The binder was modelled against the HTH gntR-type domain-containing protein from Staphylococcaceae, on a surface built mostly from the target's helices, with a few loop residues at its edges. Much of this surface is apolar, made of leucine, isoleucine, phenylalanine and tyrosine side chains, but acidic and basic residues are set around and between these patches. The binder is a minibinder of 91 residues. Every structure and every change in binding given here was computed; none was measured, and whether any of these designs binds in reality is unknown.

Target sequence: MEERTGLEHIVEQIHNLVEAENIQVGEKLPSERYLKDKLNVSRQSVREALRALELLGIIYVRRGEGTFLADIDNHQLFQLIGKYLIRTKRQQDEIIEIKEMIENHVRAKHGDRDMSVYDDDNQILKKIHVLLDKYSRAFNS

Starting design: DEIAEQIQQYLSDKIKLFEKLADDADDDDDDDNEENKRFYERLANQATQIERLFNRRVDNDDDDDDDDVGALNLLLQVDQFLDDLYSFFRQ

In silico complex, binder last:
Amino acid sequence: MEERTGLEHIVEQIHNLVEAENIQVGEKLPSERYLKDKLNVSRQSVREALRALELLGIIYVRRGEGTFLADIDNHQLFQLIGKYLIRTKRQQDEIIEIKEMIENHVRAKHGDRDMSVYDDDNQILKKIHVLLDKYSRAFNS
Amino acid sequence: DEIAEQIQQYLSDKIKLFEKLADDADDDDDDDNEENKRFYERLANQATQIERLFNRRVDNDDDDDDDDVGALNLLLQVDQFLDDLYSFFRQ
Repeated sequence: MEERTGLEHIVEQIHNLVEAENIQVGEKLPSERYLKDKLNVSRQSVREALRALELLGIIYVRRGEGTFLADIDNHQLFQLIGKYLIRTKRQQDEIIEIKEMIENHVRAKHGDRDMSVYDDDNQILKKIHVLLDKYSRAFNS
Repeated sequence: DEIAEQIQQYLSDKIKLFEKLADDADDDDDDDNEENKRFYERLANQATQIERLFNRRVDNDDDDDDDDVGALNLLLQVDQFLDDLYSFFRQ
């Protein structure tokens, strides 16, 4: 007996399976056949759910290798918007200047240049630094 | 330009997908489905807001008085949107 299950429910079931099987970012998802059998739904329903997850940017497909769990830091939207908004040399230099100001502030607090151990109670400053670092790397690639 | 069109198409596709996912959740009046419906509606609203802000910047692109604070605000909203999206798939 095949039950017609909504797209959202199948997406949720795939998410639960990824969590239950401890699939990490960059690791391969189970096959469509495995998902079909495990979730007891039609193969077409699995394909539709996987296409939705791909459009969301939660998974990605490597041709000939399979389907993989995506890293949020490499998300296409973030990279495209960053490239569009921060195009001039002036804007790039301003991003780097602010990033360096934050790093100098952290160094003054800890007395060293230990950026690998970023121990600052200021959560907003930490989030801003992470964002600026991501965009500065996007310029320079 | 080409990058702006890619961003606009991406956002349009995501908004349609979130709206469909919210509609699917609404067909099953269950407490868990109610939470999922609100989640997908929030994502659709966030993506729509990002689309509006981005389109305003595209429309004003040849203006010398660029709002660099507004650009950073848009990037922060994108980052928050992606964090919320992936919170469903994180531990």

In the starting model, helix 1 of the binder ran along target residues Leu7, Leu55, Leu56, Leu77, Leu80 and Tyr84. Helix 4 covered Phe78, Ile81, Leu85 and Leu131, and its end reached Glu12 and His15. Helix 2 added contacts with Glu8, Tyr84 and Leu85. Each design below was compared with the incumbent, the best design up to that point.

## Design 1: positions 79 and 88

The binder with p.Asp79Met/p.Phe88His was predicted to bind the target more avidly than the starting design, and it became the incumbent. Both positions lie on helix 4. Asp79 had formed salt bridges with target Lys127 and Lys134 and touched Phe78 and Leu131; Met79 kept only the contact with Phe78. Phe88 had packed on Glu12 and His15, whereas His88 hydrogen-bonded to Glu12, and the backbone hydrogen bond to His15 remained. The new polar partner for Glu12 may have outweighed the lost salt bridges, though the two mutations were not separated.

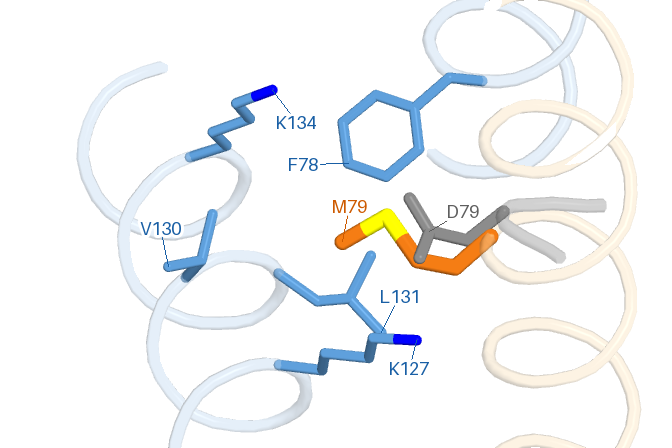
Close-up of p.Asp79Met with target residues Phe78, Lys127, Val130, Leu131 and Lys134; the old side chain is gray, the new one orange and the target blue. Throughout, dashed lines are the polar contacts of just the one model drawn; the text goes by what most predictions agree on, which may be fewer bonds.

## Design 2: positions 14, 20 and 24

The next design carried p.Lys14Ile/p.Lys20Arg/p.Asp24Glu, all on helix 1. It was predicted to help binding by a large margin, and it replaced the incumbent. Lys14 had hydrogen-bonded to the backbone of target Leu55; Ile14 gave that up and packed on Leu55. Lys20 had only packed on Leu7, while Arg20 kept that contact and added a salt bridge with Glu48. Glu24 preserved the hydrogen bonds of Asp24 to the backbone of Leu7 and Glu8, and also reached Gly6. A plausible reason is better matching of character, apolar against Leu55 and positive against Glu48, but the share of each mutation is unknown.

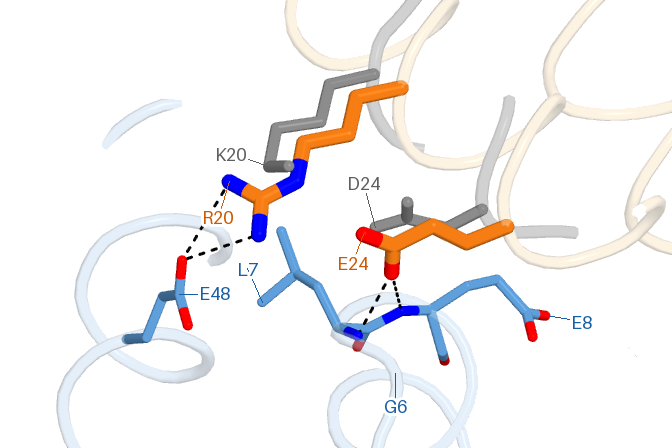
Close-up of p.Asp24Glu and p.Lys20Arg with target residues Gly6, Leu7, Glu8 and Glu48.

## Design 3: positions 17 and 57

Predicted binding change for p.Leu17Tyr/p.Arg57Gln: a decrease. The incumbent was kept. Leu17, on helix 1, had packed on target Ala52, Leu55 and Leu56. Tyr17 held on to Ala52 and Leu55, but traded Leu56 for Leu7. On helix 2, Gln57 still packed on Leu85, as Arg57 had. The larger, more polar tyrosine may have fitted this apolar patch less well than leucine, although the partner mutation could also have contributed.

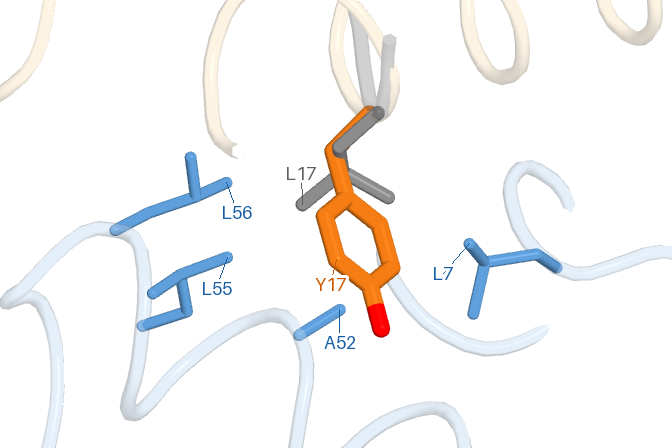
Close-up of p.Leu17Tyr with target residues Leu7, Ala52, Leu55 and Leu56.

## Design 4: positions 3, 24 and 82

p.Ile3Trp/p.Glu24Arg/p.Leu82Pro likely made the binder, relative to the incumbent, a much looser one, according to the prediction, and it was set aside. In the incumbent, Ile3 packed on target Lys83 and Tyr84, Glu24 hydrogen-bonded to the backbone of Leu7 and Glu8, and Leu82 packed on Ile72, His75 and Phe78. The model could not place the new design reliably on the target, so its contacts cannot be read. Proline within helix 4 is a likely source of trouble, since it generally disrupts helices, but the other two mutations cannot be excluded.

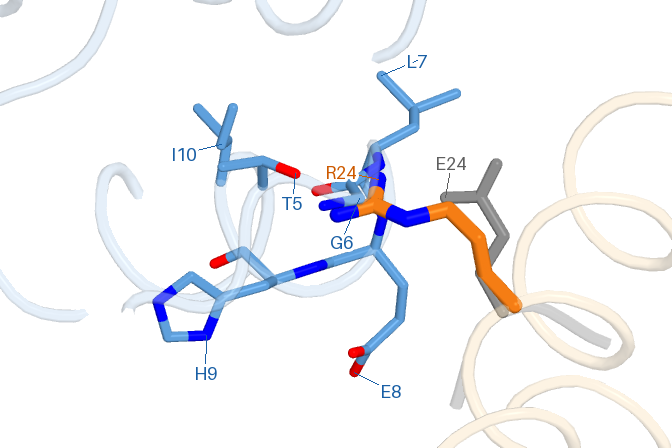
Close-up of p.Glu24Arg, laid onto the earlier design's pose, with target residues Thr5, Gly6, Leu7, Glu8, His9 and Ile10.

## Design 5: positions 4 and 86

It was p.Ala4Asn/p.Tyr86Leu whose consequences for binding were computed here: predicted binding held about level, and the incumbent stayed. Asn4, on helix 1, packed on target Tyr84 just as Ala4 had. On helix 4, Tyr86 had hydrogen-bonded to the backbone of Gly57 and packed on Ile58, Asp71, Ile72 and His75. Leu86 lost the hydrogen bond and the contact with His75 but kept the rest. The retained packing may have been enough to offset that loss.

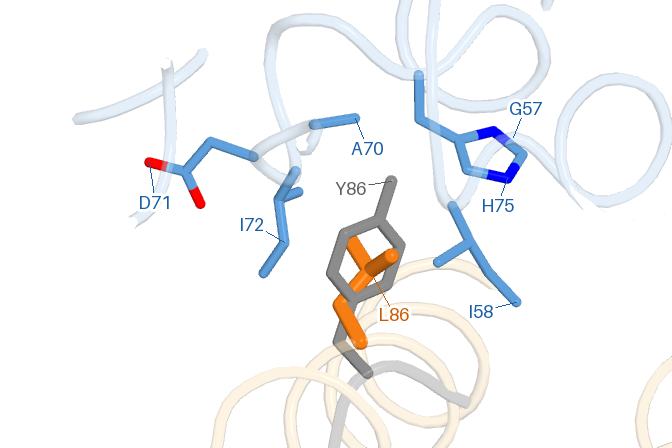
Close-up of p.Tyr86Leu with target residues Gly57, Ile58, Ala70, Asp71, Ile72 and His75.

## Design 6: positions 4 and 80

The binder with p.Ala4Gly/p.Gln80Met was predicted to bind the target about as avidly as the incumbent, which was retained. Gly4 had little left with which to touch target Tyr84. On helix 4, Gln80 had hydrogen-bonded to Lys127, and Met80 made no lasting contact with the target. The level result suggests that neither lost contact carried much weight, unless one mutation masked the other.

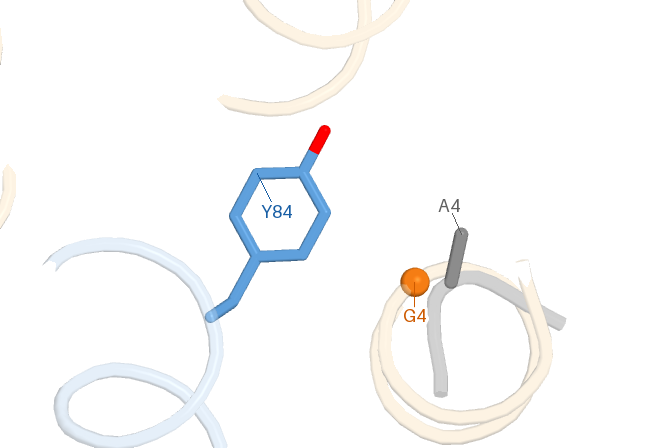
Close-up of p.Ala4Gly with target residue Tyr84.

## Design 7: positions 7 and 71

The design with p.Ile7Leu/p.Ala71Ile came next. It was predicted to leave binding to the target about the same, so the incumbent was unchanged. On helix 1, Leu7 kept the contacts of Ile7 with target Leu80 and Ile81 but lost Tyr84. On helix 4, Ala71 had packed on Leu85, and the bulkier Ile71 made only slight contact with Leu85 and Ile95. Both mutations swapped one apolar side chain for another, which may be why little changed.

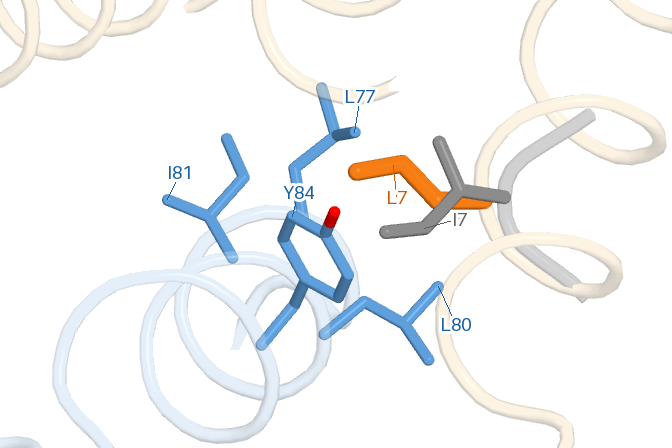
Close-up of p.Ile7Leu with target residues Leu77, Leu80, Ile81 and Tyr84.

## Design 8: positions 68 and 86

Predicted binding change for p.Asp68Thr/p.Tyr86Lys: an increase. This design became the incumbent. Asp68, at the start of helix 4, had sat near target Glu94, a residue of like charge; Thr68 hydrogen-bonded to Glu94 and packed on Ile95. Lys86 gave up the hydrogen bond of Tyr86 to the backbone of Gly57, along with contacts to Ile58, Asp71 and His75. It kept Ile72 and formed a salt bridge with Asp73. Improved charge matching at both sites probably helped, though the two were tested only together.

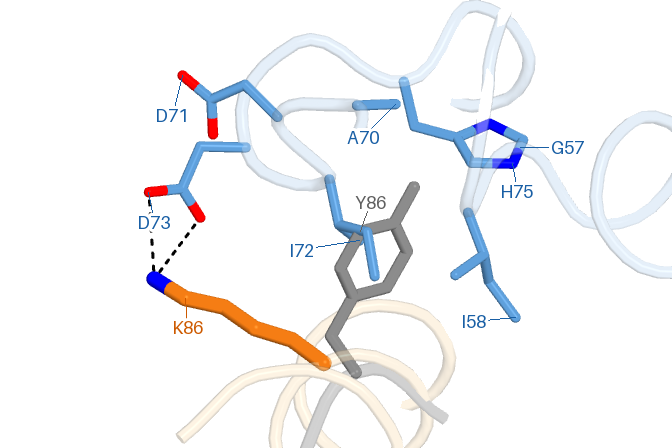
Close-up of p.Tyr86Lys with target residues Gly57, Ile58, Ala70, Asp71, Ile72, Asp73 and His75.

## Design 9: positions 18 and 75

p.Phe18Leu/p.Leu75Asn likely made the binder, relative to the incumbent, a looser one by prediction, and it was not carried forward. On helix 1, Leu18 packed on target Leu56 as Phe18 had. On helix 4, Leu75 had packed on Phe78, Ile81 and Gly82. Asn75 kept Phe78, exchanged the other two for Leu131 and Tyr135, and hydrogen-bonded to Tyr135. A polar amide probably suited this largely apolar patch less well than leucine, even with the added hydrogen bond.

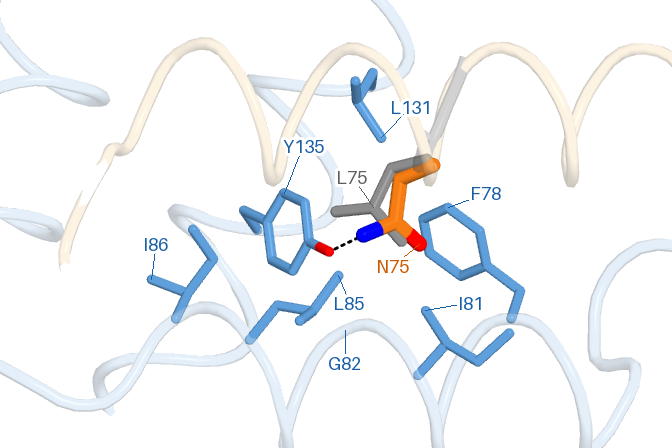
Close-up of p.Leu75Asn with target residues Phe78, Ile81, Gly82, Leu85, Ile86, Leu131 and Tyr135.

## Design 10: positions 21 and 90

It was p.Leu21Lys/p.Arg90Ala whose consequences for binding were computed here: predicted binding worsened, and the incumbent stood. On helix 1, Leu21 had packed on target Leu7 and Glu8; Lys21 touched only Leu7. In the loop after helix 4, Arg90 had formed a salt bridge with Asp71, hydrogen-bonded to the backbone of Ala70 and packed on Val25. Ala90 lost all of this and just brushed His15. Both positions lost contacts, so the cause cannot be assigned to either one.

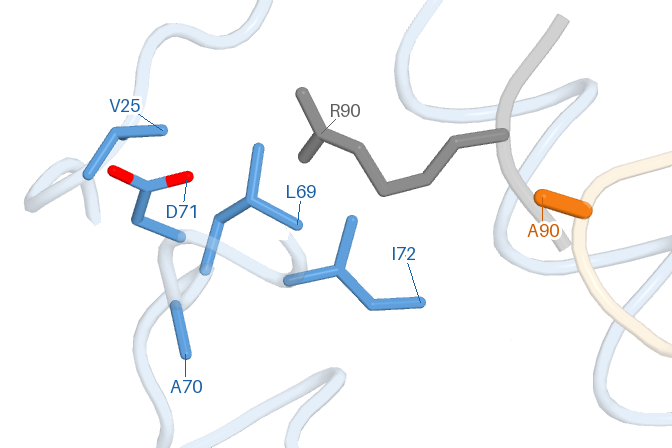
Close-up of p.Arg90Ala with target residues Val25, Leu69, Ala70, Asp71 and Ile72.

## Design 11: positions 11, 40 and 75

The binder with p.Leu11Tyr/p.Tyr40Leu/p.Leu75Ile was predicted to bind the target far less avidly than the incumbent, which remained in place. Tyr11, on helix 1, still packed on target Leu77. On helix 2, Tyr40 had hydrogen-bonded to Glu12 and packed on Glu8 and Glu12, whereas Leu40 made only a faint contact with Glu8. Ile75 kept Phe78, lost Ile81 and Gly82, and gained Leu85, Ile86, Leu131 and Tyr135. Losing a polar partner for Glu12 may have contributed, but the contacts do not account for the size of the drop.

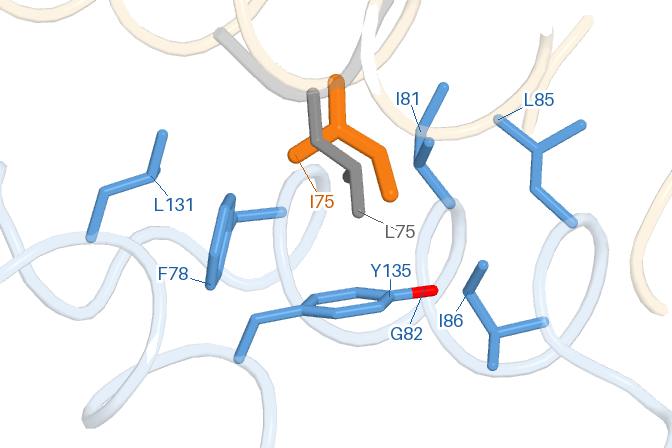
Close-up of p.Leu75Ile with target residues Phe78, Ile81, Gly82, Leu85, Ile86, Leu131 and Tyr135.

## Design 12: positions 4 and 17

The following design carried p.Ala4Gln/p.Leu17Tyr, both on helix 1. It was predicted to hurt binding to the target badly, and the incumbent was kept. Gln4 packed on target Tyr84, as Ala4 had. Tyr17 lost Leu56 and picked up Leu7 and Leu55, much as in design 3. Nearby, Ile14 also lost Leu56, and Tyr10 lost its hydrogen bond to His75. The bulk of tyrosine may have disturbed the neighbouring packing, with Gln4 a possible contributor.

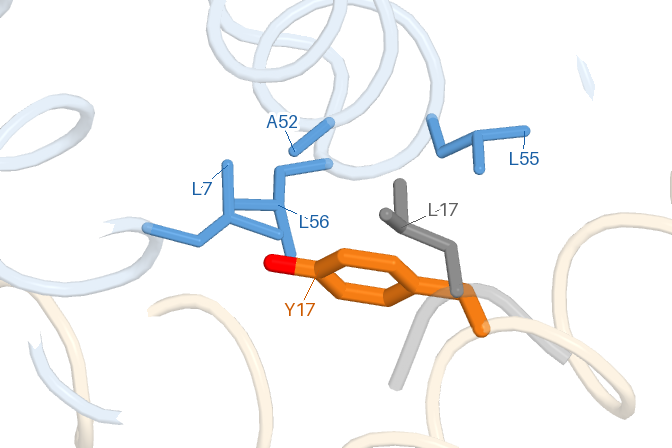
Close-up of p.Leu17Tyr with target residues Leu7, Ala52, Leu55 and Leu56.

## Design 13: positions 3, 75 and 78

Predicted binding change for p.Ile3Trp/p.Leu75Arg/p.Val78Ile: a large decrease. The incumbent was unchanged. Trp3 left target Lys83 and Tyr84 and packed on Leu80 instead. On helix 4, Arg75 kept Phe78 but exchanged Ile81 and Gly82 for Leu131 and Tyr135, while Ile78 made the same contacts as Val78. A positive charge placed among mainly apolar residues is a likely cost, though Trp3 may have added to it.

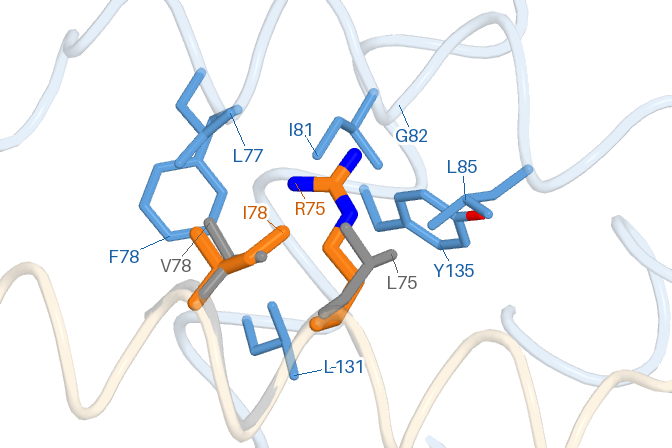
Close-up of p.Leu75Arg and p.Val78Ile with target residues Leu77, Phe78, Ile81, Gly82, Leu85, Leu131 and Tyr135.

## Design 14: positions 17, 81 and 82

p.Leu17Gly/p.Phe81Leu/p.Leu82Phe likely made the binder, relative to the incumbent, a much looser one in the prediction, and it was dropped. Gly17 lost target Ala52 and Leu56, leaving a marginal contact with Leu55. On helix 4, Leu81 no longer held Leu77, and Phe82 exchanged Ile72 for Leu77 while keeping His75. Tyr10 also lost its hydrogen bonds to His75 and the backbone of Leu55. The loss of apolar side-chain bulk at position 17 probably mattered, but the three effects cannot be separated.

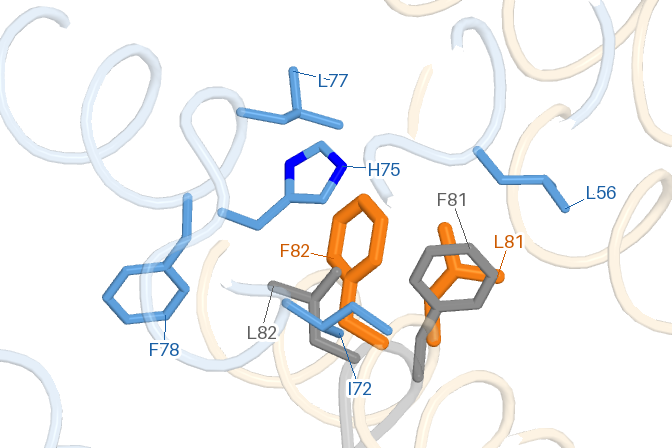
Close-up of p.Leu82Phe and p.Phe81Leu with target residues Leu56, Ile72, His75, Leu77 and Phe78.

## Design 15: positions 66 and 90

It was p.Asp66Val/p.Arg90Leu whose consequences for binding were computed here: predicted binding stayed about level, and the incumbent was retained. On helix 3, Asp66 had formed a salt bridge with target Arg90; Val66 made a backbone hydrogen bond to that residue and packed on Gln91. The binder's own Arg90 had paired with target Asp71, and Leu90 packed on Leu69 and Ile72 instead. New apolar contacts may have offset the lost charge pairs.

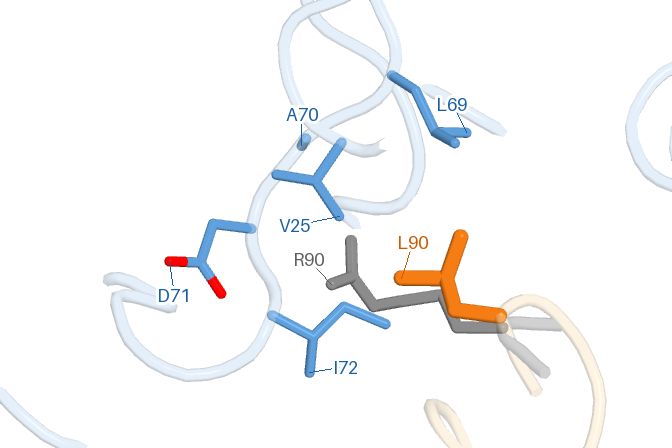
Close-up of p.Arg90Leu with target residues Val25, Leu69, Ala70, Asp71 and Ile72.

## Design 16: positions 72, 76 and 89

The binder with p.Leu72Ala/p.Leu76Met/p.Phe89Val was predicted to bind the target far less avidly than the incumbent, which stayed. All three positions are on helix 4. Leu72 had packed on target Ile95, Leu131 and Leu132, and Leu76 on Lys127 and Leu131; neither replacement kept a lasting contact. Phe89 had packed on Val11, His15, Leu53 and Ile58, but Val89 packed only on Ile58, with a backbone hydrogen bond to His15. The shared loss of apolar contact is the likely reason.

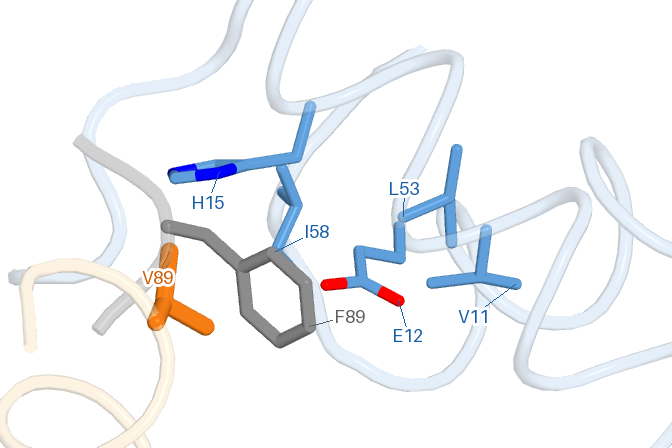
Close-up of p.Phe89Val with target residues Val11, Glu12, His15, Leu53 and Ile58.

## Design 17: positions 54, 57 and 71

The design with p.Phe54Lys/p.Arg57His/p.Ala71Glu followed. It was predicted to hurt binding to the target, and the incumbent was kept. On helix 2, Phe54 had packed on target Tyr84 and Leu85; Lys54 kept only Tyr84. His57 and, on helix 4, Glu71 still packed on Leu85, as the residues they replaced had done. Thr68 lost its hydrogen bond to Glu94. New charges at positions 54 and 71, close to apolar Leu85, may have been unfavourable.

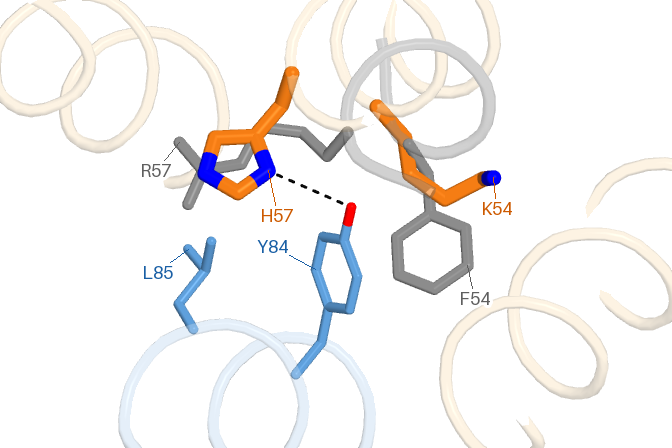
Close-up of p.Phe54Lys and p.Arg57His with target residues Tyr84 and Leu85.

## Final design

The best design overall was the one from design 8, which joined its two mutations to those of designs 1 and 2. It was predicted to bind far more avidly than the starting design, and its modelled interface was confident.

Final design: DEIAEQIQQYLSDIIKLFERLADEADDDDDDDNEENKRFYERLANQATQIERLFNRRVDNDDDDDDDTVGALNLLLQVMQFLDDLKSHFRQ

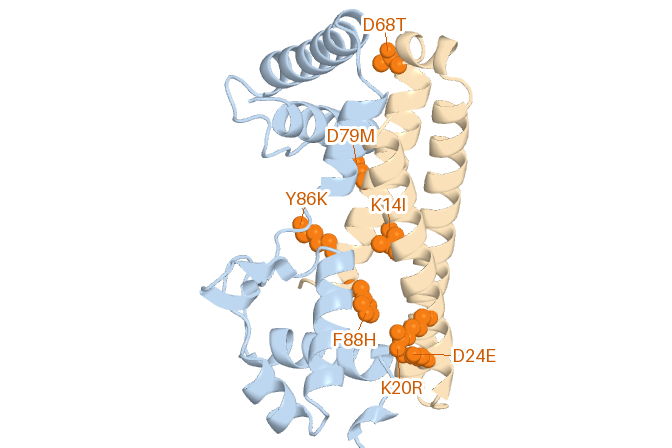
The whole final complex, with the target pale blue, the binder pale orange and the side chains that differ from the start shown as orange spheres.

## What this target wants from a binder

The predictions favored an apolar core with matched charges around it. On helix 1, Ile14 and Leu17 served target Leu55 and Leu56. Tyrosine at position 17 accompanied losses in two designs and glycine in a third, so a mid-sized apolar side chain looks preferable there. On helix 4, Leu72, Leu75, Leu76, Leu82 and Phe89 lined the apolar surface. Asparagine, isoleucine and arginine at position 75 all came with weaker predicted binding, always alongside other mutations.

Around this core, the favored polar side chains answered the target's charges: Arg20 for Glu48, His88 and Tyr40 for Glu12, Thr68 for Glu94 and Lys86 for Asp73. Glu24 suited the exposed backbone of Leu7 and Glu8. Some positions appeared tolerant: asparagine or glycine at position 4, leucine at position 7 and methionine at position 80 came in designs that held level. The binder's Arg90 was not clearly essential, since leucine there, with Val66, also held.

The predictions advise against proline within helix 4, tryptophan at position 3, charges facing Leu85 or the Phe78 patch, and trimming the large apolar side chains of helix 4. Each of these warnings comes from combined mutations, so single changes would be needed to confirm them.